The target is type II secretion system protein G from Marinobacter, possibly a single domain of it. The binder is an antibody Fv.

Target sequence: MIALMASLAAPVVYKSVVRAKESALKETLQISRLALDDFYTDKGRYPSTLSELVEEKYLRSEPYDPVIESSTQWVLERSYERQGIIDISSASNEAALDGSLYSEW

Starting design: VH: DVQLQESGPSLVKPSQTLSLTCSVTGDTKRIKGWSWIRKFPGNRLEYMGFVFPDGEAYYNPSLKSRISITRDTSKNQYYLDLNSVTTEDTATYYCANYKLSYWGQGTLVTVSA VL: DIVLTQSPATLSVTPGNSVSLSCRASQSVERNLHWYQQKSHESPRLLIKYASLSMSGIPSRFSGSGSGTDFTLSINSVETEDFGMYFCQQSESDPRTFGGGTKLEIK

Backbone model:
């Protein structure tokens, strides 16, 4: 009885956890990208590190990737002309529920 | 998805200005800018420059005195002007996004008297 | 400018065999090295970004490795559709630059 019920519920619980992680990653990417652009608008350059966004109060804390489970493994796109980080992406090349790769979000 | 399409003349005379248009369709809200690249005979690729959405441009120093890259965001069009061309400017010209992950089809421009 | 040197210039291979293509940078580009494929009469196609991250839709037989100055694109069990030009490109420093390419051709 318990084992049968667990085997029927496990896929639903798994998808719910993945959906929650995906939602958190999307929000984190959006908030982080806005903070990068706001920093540029104010300072005329992009931040040199993600920590600089927190120090200058564009973010309350360093972004956390819930798929990789890390704040330190982001792929950071840099611009020499704009002197800093212009974009942020997940380092996970795993597929999301919709088949897209997290690193391409 | 994003699609890019180059358009413009296929033949330009020496000393004239080469002018190309890149037309962009699809979801561009995450595009950080647009680039121009050219491929010479002999398979050498040269990054020419890019323009940010706010209109600020960067140019390869090898071209800086001759190149202009501009945009019209209302039309989703991006432009390359290359002044005072010579036969050495004969190449296939591509437009691409800033990350160079989306490329146009390419257009061959021949500079010949 | 950062110079990217690709070797070999031409690589002849029988379909089914595996190959490795080399790209060396004149100074460290960290992981800001990307690989492109260009077949005849087509535009370049981004295969691998940031040294090792495959783009969506790229067959698993393609993989990238390396950091700093030495980079490798590996193709396991080459297929006939894989023949063409392969370029590396760095985004560490402006101007961005491309390698001279490796031509992959049938043996």

The site centres on strands and loops between target V75 and N93, flanked by helical R33, D37 and Y40 and the C-terminal stretch from L101 to W105. Binder residues carry H: or L: for the heavy or light chain, and target residues have no prefix. Numbering is sequential along each chain. All structures and binding outcomes here are computed predictions, not measurements.

Round 1 tries H:F52W in CDR-H2, where the phenylalanine rests against target R82. The mutation is predicted to boost affinity and is carried forward. Tryptophan keeps R82, reaches S79 and I86, and hydrogen-bonds to E81. Its larger ring and NH donor probably suit this partly polar patch.

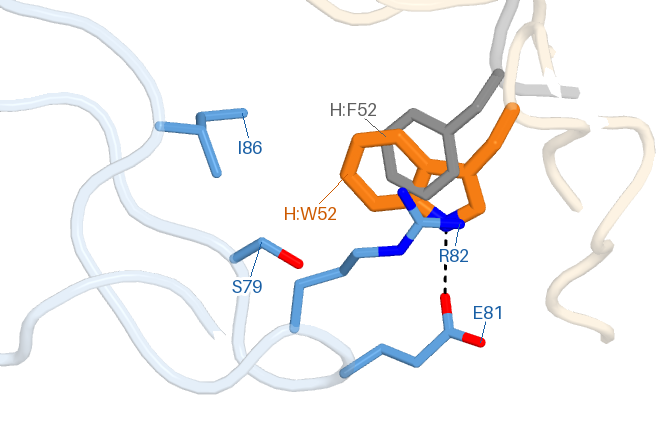
H:F52W beside target S79, E81, R82 and I86, with the old side chain gray, the new one orange and target residues blue. These views use one predicted model apiece and draw its polar contacts as dashes; some don't hold up in repeat predictions, and the text doesn't count them.

Round 2 tries H:R30H in CDR-H1. The arginine forms a salt bridge with D87, despite lying near the positive R33. With histidine in place, the target is modelled as less well engaged than by the best design so far, so arginine stays. Histidine makes no lasting contact, probably being too short and too weakly charged to pair with D87.

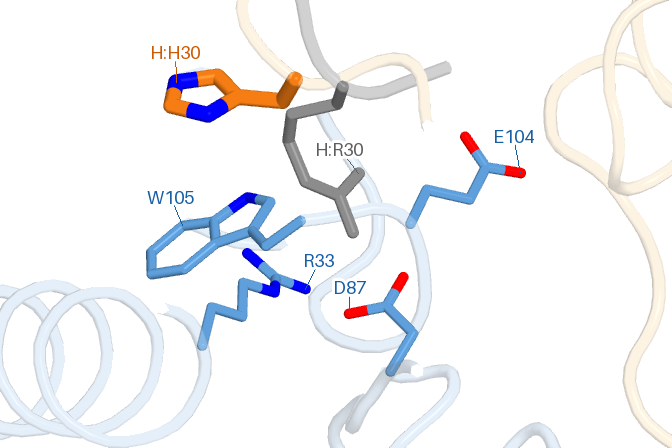
H:R30H with target R33, D87, E104 and W105.

Round 3 tries L:N32S, at a CDR-L1 residue with no stable target contact. Binding is expected to stay about level, and the mutation is not kept. Serine makes no stable contact either, which likely explains the indifference.

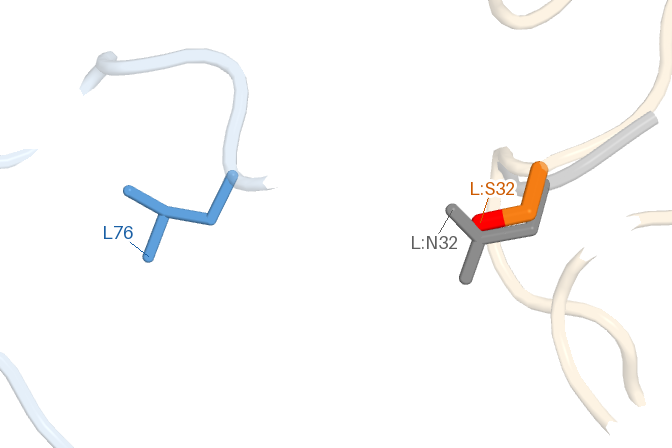
L:N32S with target L76.

Round 4 pairs H:Y98D in CDR-H3 with L:M55Y in CDR-L2. The tyrosine lies against E77 and I86, while the methionine only grazes L101 and E104. Following these mutations, the target is predicted to be bound better, and both are carried forward. L:Y55 settles against E104, L:K49 gains a salt bridge to E104, and H:R30 and H:K32 lean on R33 and D87, respectively. H:D98 sits near the like-charged E77, hardly an obvious benefit. Better contact around E104 may be responsible, but neither mutation is tested alone.

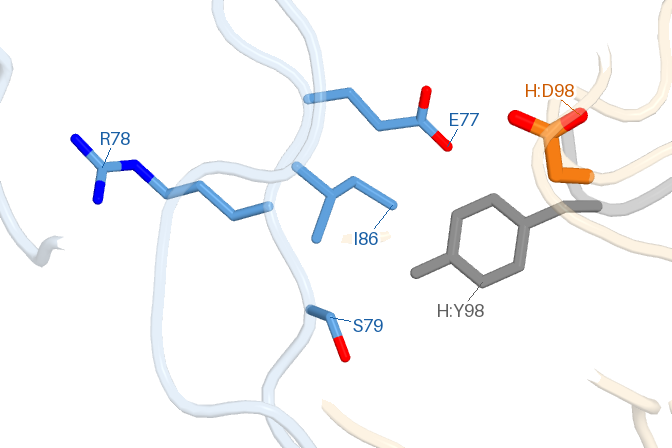
H:Y98D with target E77, R78, S79 and I86.

Round 5 tries L:S56K in CDR-L2, where the serine's backbone hydrogen-bonds to E104. The variant roughly keeps its predicted affinity and is not adopted. Lysine lies against E104 without a salt bridge and gives up the hydrogen bond, apparently an even trade.

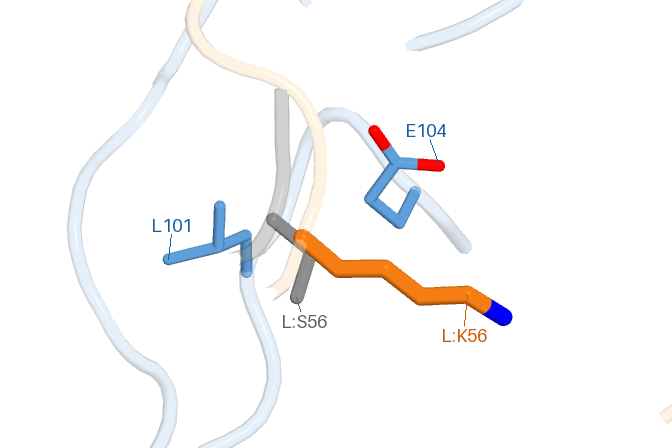
L:S56K with target L101 and E104.

Round 6 combines H:R30E and L:Y55F. The arginine now touches R33, pairs with D87 and hydrogen-bonds to the W105 backbone, while the tyrosine meets E104. With both mutations, the modelled hold on the target loosens sharply, and neither is kept. L:F55 still meets E104, but H:E30 has no lasting contact, and H:W52 loses its bond to E81. Reversing the charge near D87 is the likelier cause, though the missing hydroxyl may contribute.

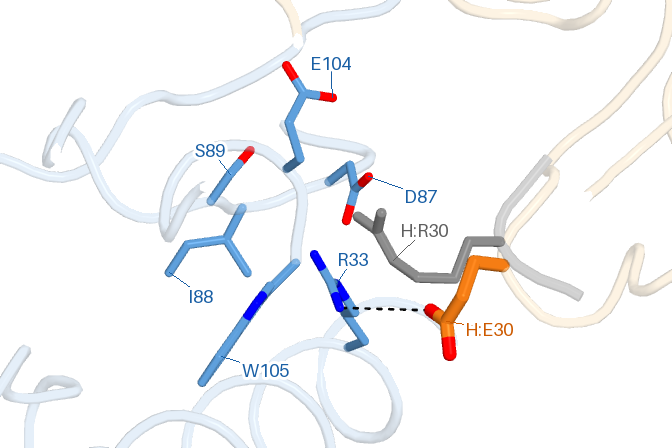
H:R30E with target R33, D87, E104 and W105.

Round 7 tries H:R30I, replacing the same link to R33, D87 and W105. The mutation severely compromises predicted affinity and is dropped. The complex can no longer be modelled reliably, so there are no new contacts to read. Together, histidine, glutamate and isoleucine suggest that this position needs arginine's reach and positive charge.

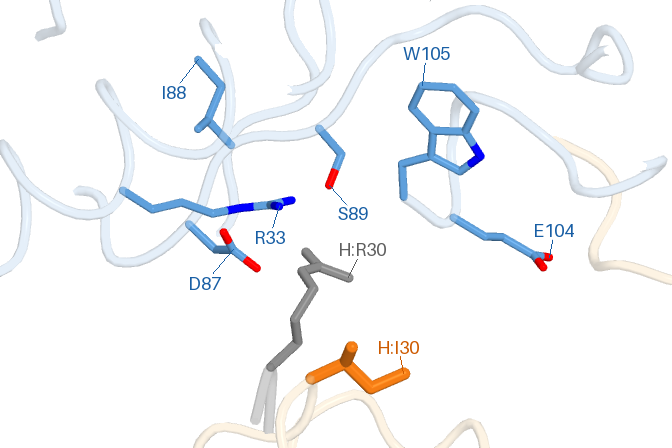
H:R30I with target R33, D87, E104 and W105.

Round 8 tries the reversion H:W52F, where tryptophan covers S79, R82 and I86 and bonds to E81. With phenylalanine in place, the target is predicted to be engaged less well, so tryptophan stays. The smaller ring touches E81 and R82 but loses S79, I86 and the hydrogen bond, supporting the reading of round 1.

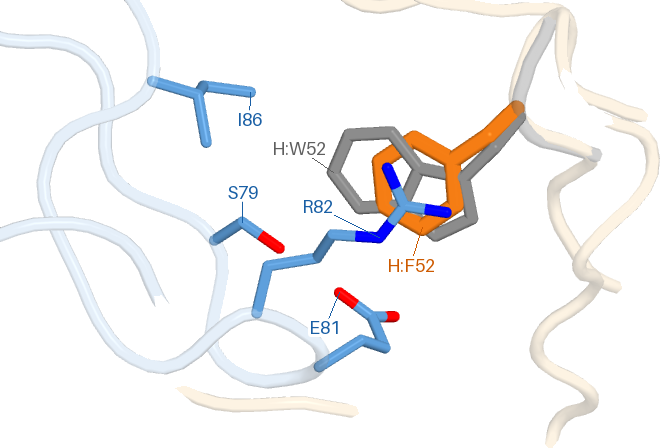
H:W52F with target S79, E81, R82 and I86.

Round 9 tries L:Y55W, at the tyrosine resting on E104. Binding is expected to decrease relative to the best design so far, and tyrosine is retained. Tryptophan still touches E104, but L:K49 loses its salt bridge to that residue and H:K32 leaves I86. The bulkier ring may disturb the arrangement around E104.

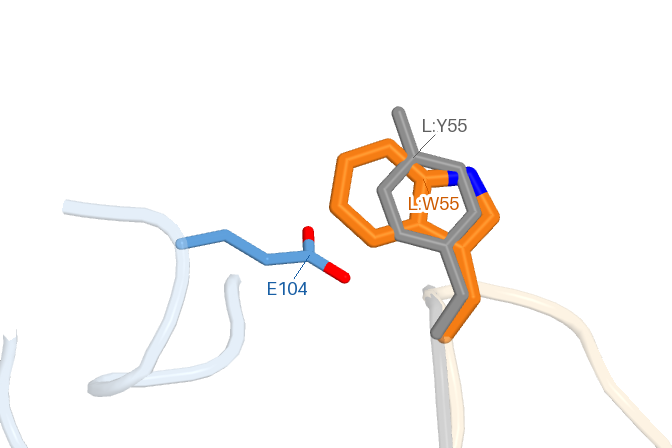
L:Y55W with target E104.

Round 10 tries L:Y50T in CDR-L2, where the ring lies against V75. Following this mutation, the target is predicted to be bound far worse, and it is discarded. Threonine still reaches V75, but H:K32 leaves I86, H:W52 loses its E81 bond and H:K99 no longer lies against E77. The ring may help seat the whole Fv, heavy chain included.

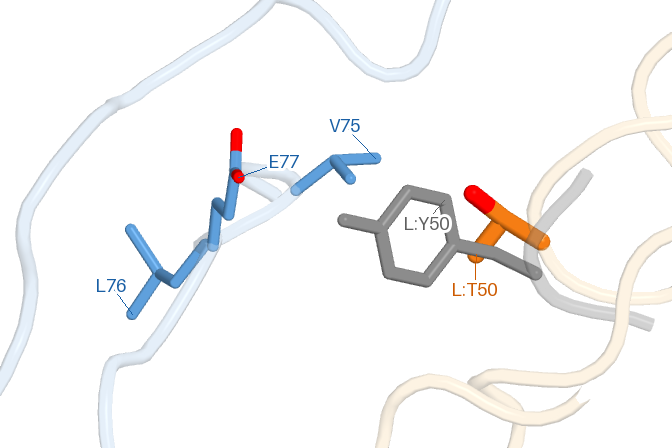
L:Y50T with target V75, L76 and E77.

Round 11 tries L:L53Y, at a CDR-L2 leucine that just brushes V75, A91 and N93. The variant loses much of its predicted affinity and is not kept. Tyrosine presses on V75 and A91, but H:K32 stops resting on I86 and D87. The added bulk may gain local contact at the cost of fit elsewhere.

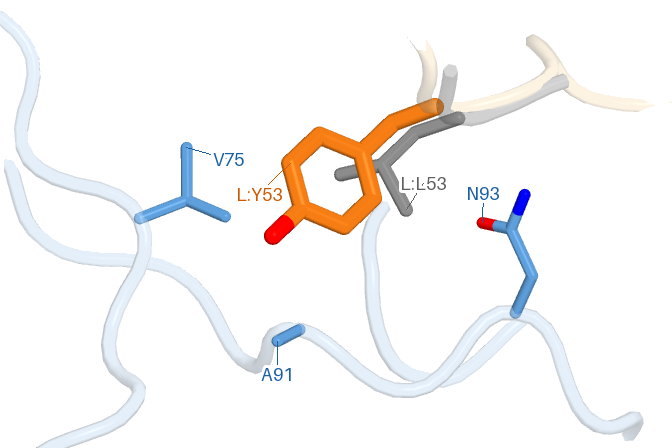
L:L53Y with target V75, A91 and N93.

Round 12 combines H:D54L in CDR-H2 with L:S54I in CDR-L2. The aspartate forms a salt bridge with R82, and the serine's backbone hydrogen-bonds to N93. With this pair, the predicted hold loosens greatly, and both are dropped. H:L54 touches Y40 instead of R82, while L:I54 only skims N93, L101 and E104. Each mutation sacrifices a polar link, so either or both could account for the loss.

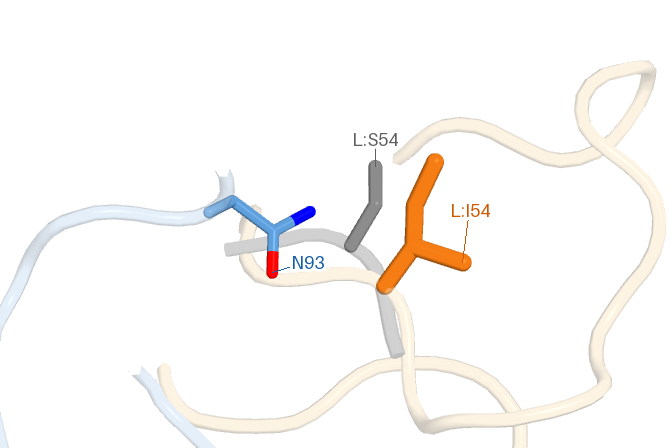
L:S54I with target N93.

Round 13 combines H:W52F and L:S54R, replacing the tryptophan that spans S79, E81, R82 and I86 and the serine bonded to N93. The pair is predicted to compromise affinity and is set aside. H:F52 touches only R82, while L:R54 preserves the backbone bond. Since H:W52F alone also lowers predicted binding, it could explain this result without any harm from the arginine.

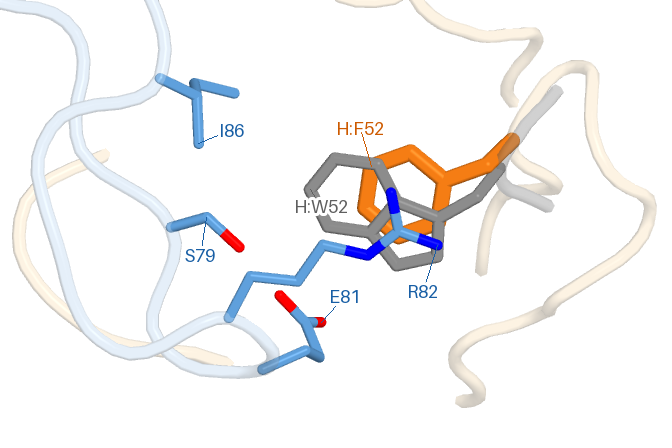
H:W52F with target S79, E81, R82 and I86.

Round 14 tries L:E30G, at a CDR-L1 glutamate with no persistent target contact. With glycine in place, the target is modelled as engaged about as well as before, and the mutation is not adopted. Glycine also makes no contact, again suggesting that this loop contributes little.

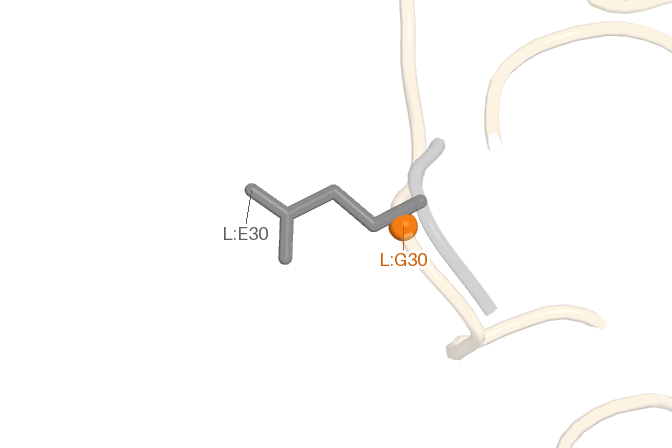
L:E30G, with no target residue close enough to be drawn.

Round 15 tries L:S54Y, at the serine whose backbone bonds to N93. Binding is expected to increase relative to the best design so far, and the mutation is kept. Tyrosine preserves that bond and also lies against N93. Meanwhile L:S52 gains a backbone hydrogen bond to N93, and framework residue L:K49 gains a hydrogen bond to S103. The ring probably steadies the loop by adding contact that neither isoleucine nor arginine provides.

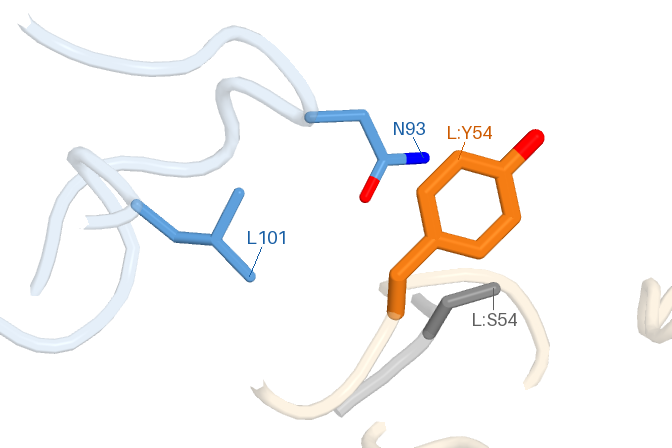
L:S54Y with target N93 and L101.

The best design overall carries H:F52W, H:Y98D, L:S54Y and L:M55Y. It is predicted to bind far better than the start, with a confidently modelled interface.

Final design: VH: DVQLQESGPSLVKPSQTLSLTCSVTGDTKRIKGWSWIRKFPGNRLEYMGFVWPDGEAYYNPSLKSRISITRDTSKNQYYLDLNSVTTEDTATYYCANDKLSYWGQGTLVTVSA VL: DIVLTQSPATLSVTPGNSVSLSCRASQSVERNLHWYQQKSHESPRLLIKYASLYYSGIPSRFSGSGSGTDFTLSINSVETEDFGMYFCQQSESDPRTFGGGTKLEIK

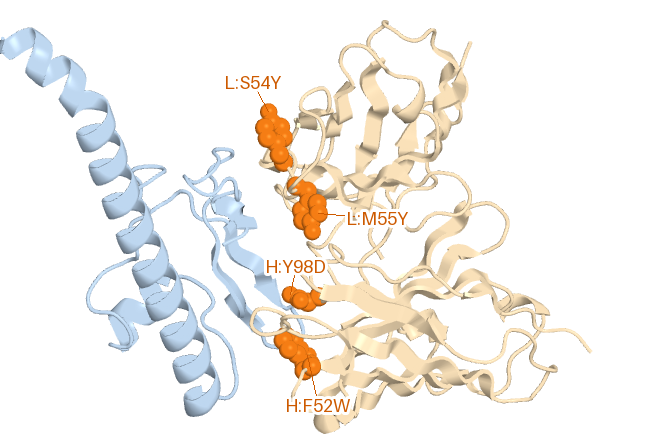
The final complex, with the target pale blue, the binder pale orange and side chains that differ from the start as orange spheres.

For this target, the predictions favor long, positive side chains facing its acidic residues, above all arginine at H:30 against D87. Lysines at H:32, H:99 and L:49 also form salt bridges, to D37, to E77 and D87, and to E104, respectively, though none is varied here. Around target R82, the favored arrangement is tryptophan at H:52, bonding to E81 and reaching I86, with acidic H:D54 and H:E56 pairing with the arginine. Aspartate is accommodated at H:98, but its own value is unresolved.

In CDR-L2, the predictions favor tyrosines at L:50, L:54 and L:55, against V75, N93 and E104, with backbone hydrogen bonds to N93 intact. They argue against replacing H:R30 with a shorter, neutral or acidic residue, shrinking the rings at H:52 or L:50, and adding bulk beyond leucine at L:53 or tyrosine at L:55. The mutations tried in CDR-L1 and at L:56 make little predicted difference.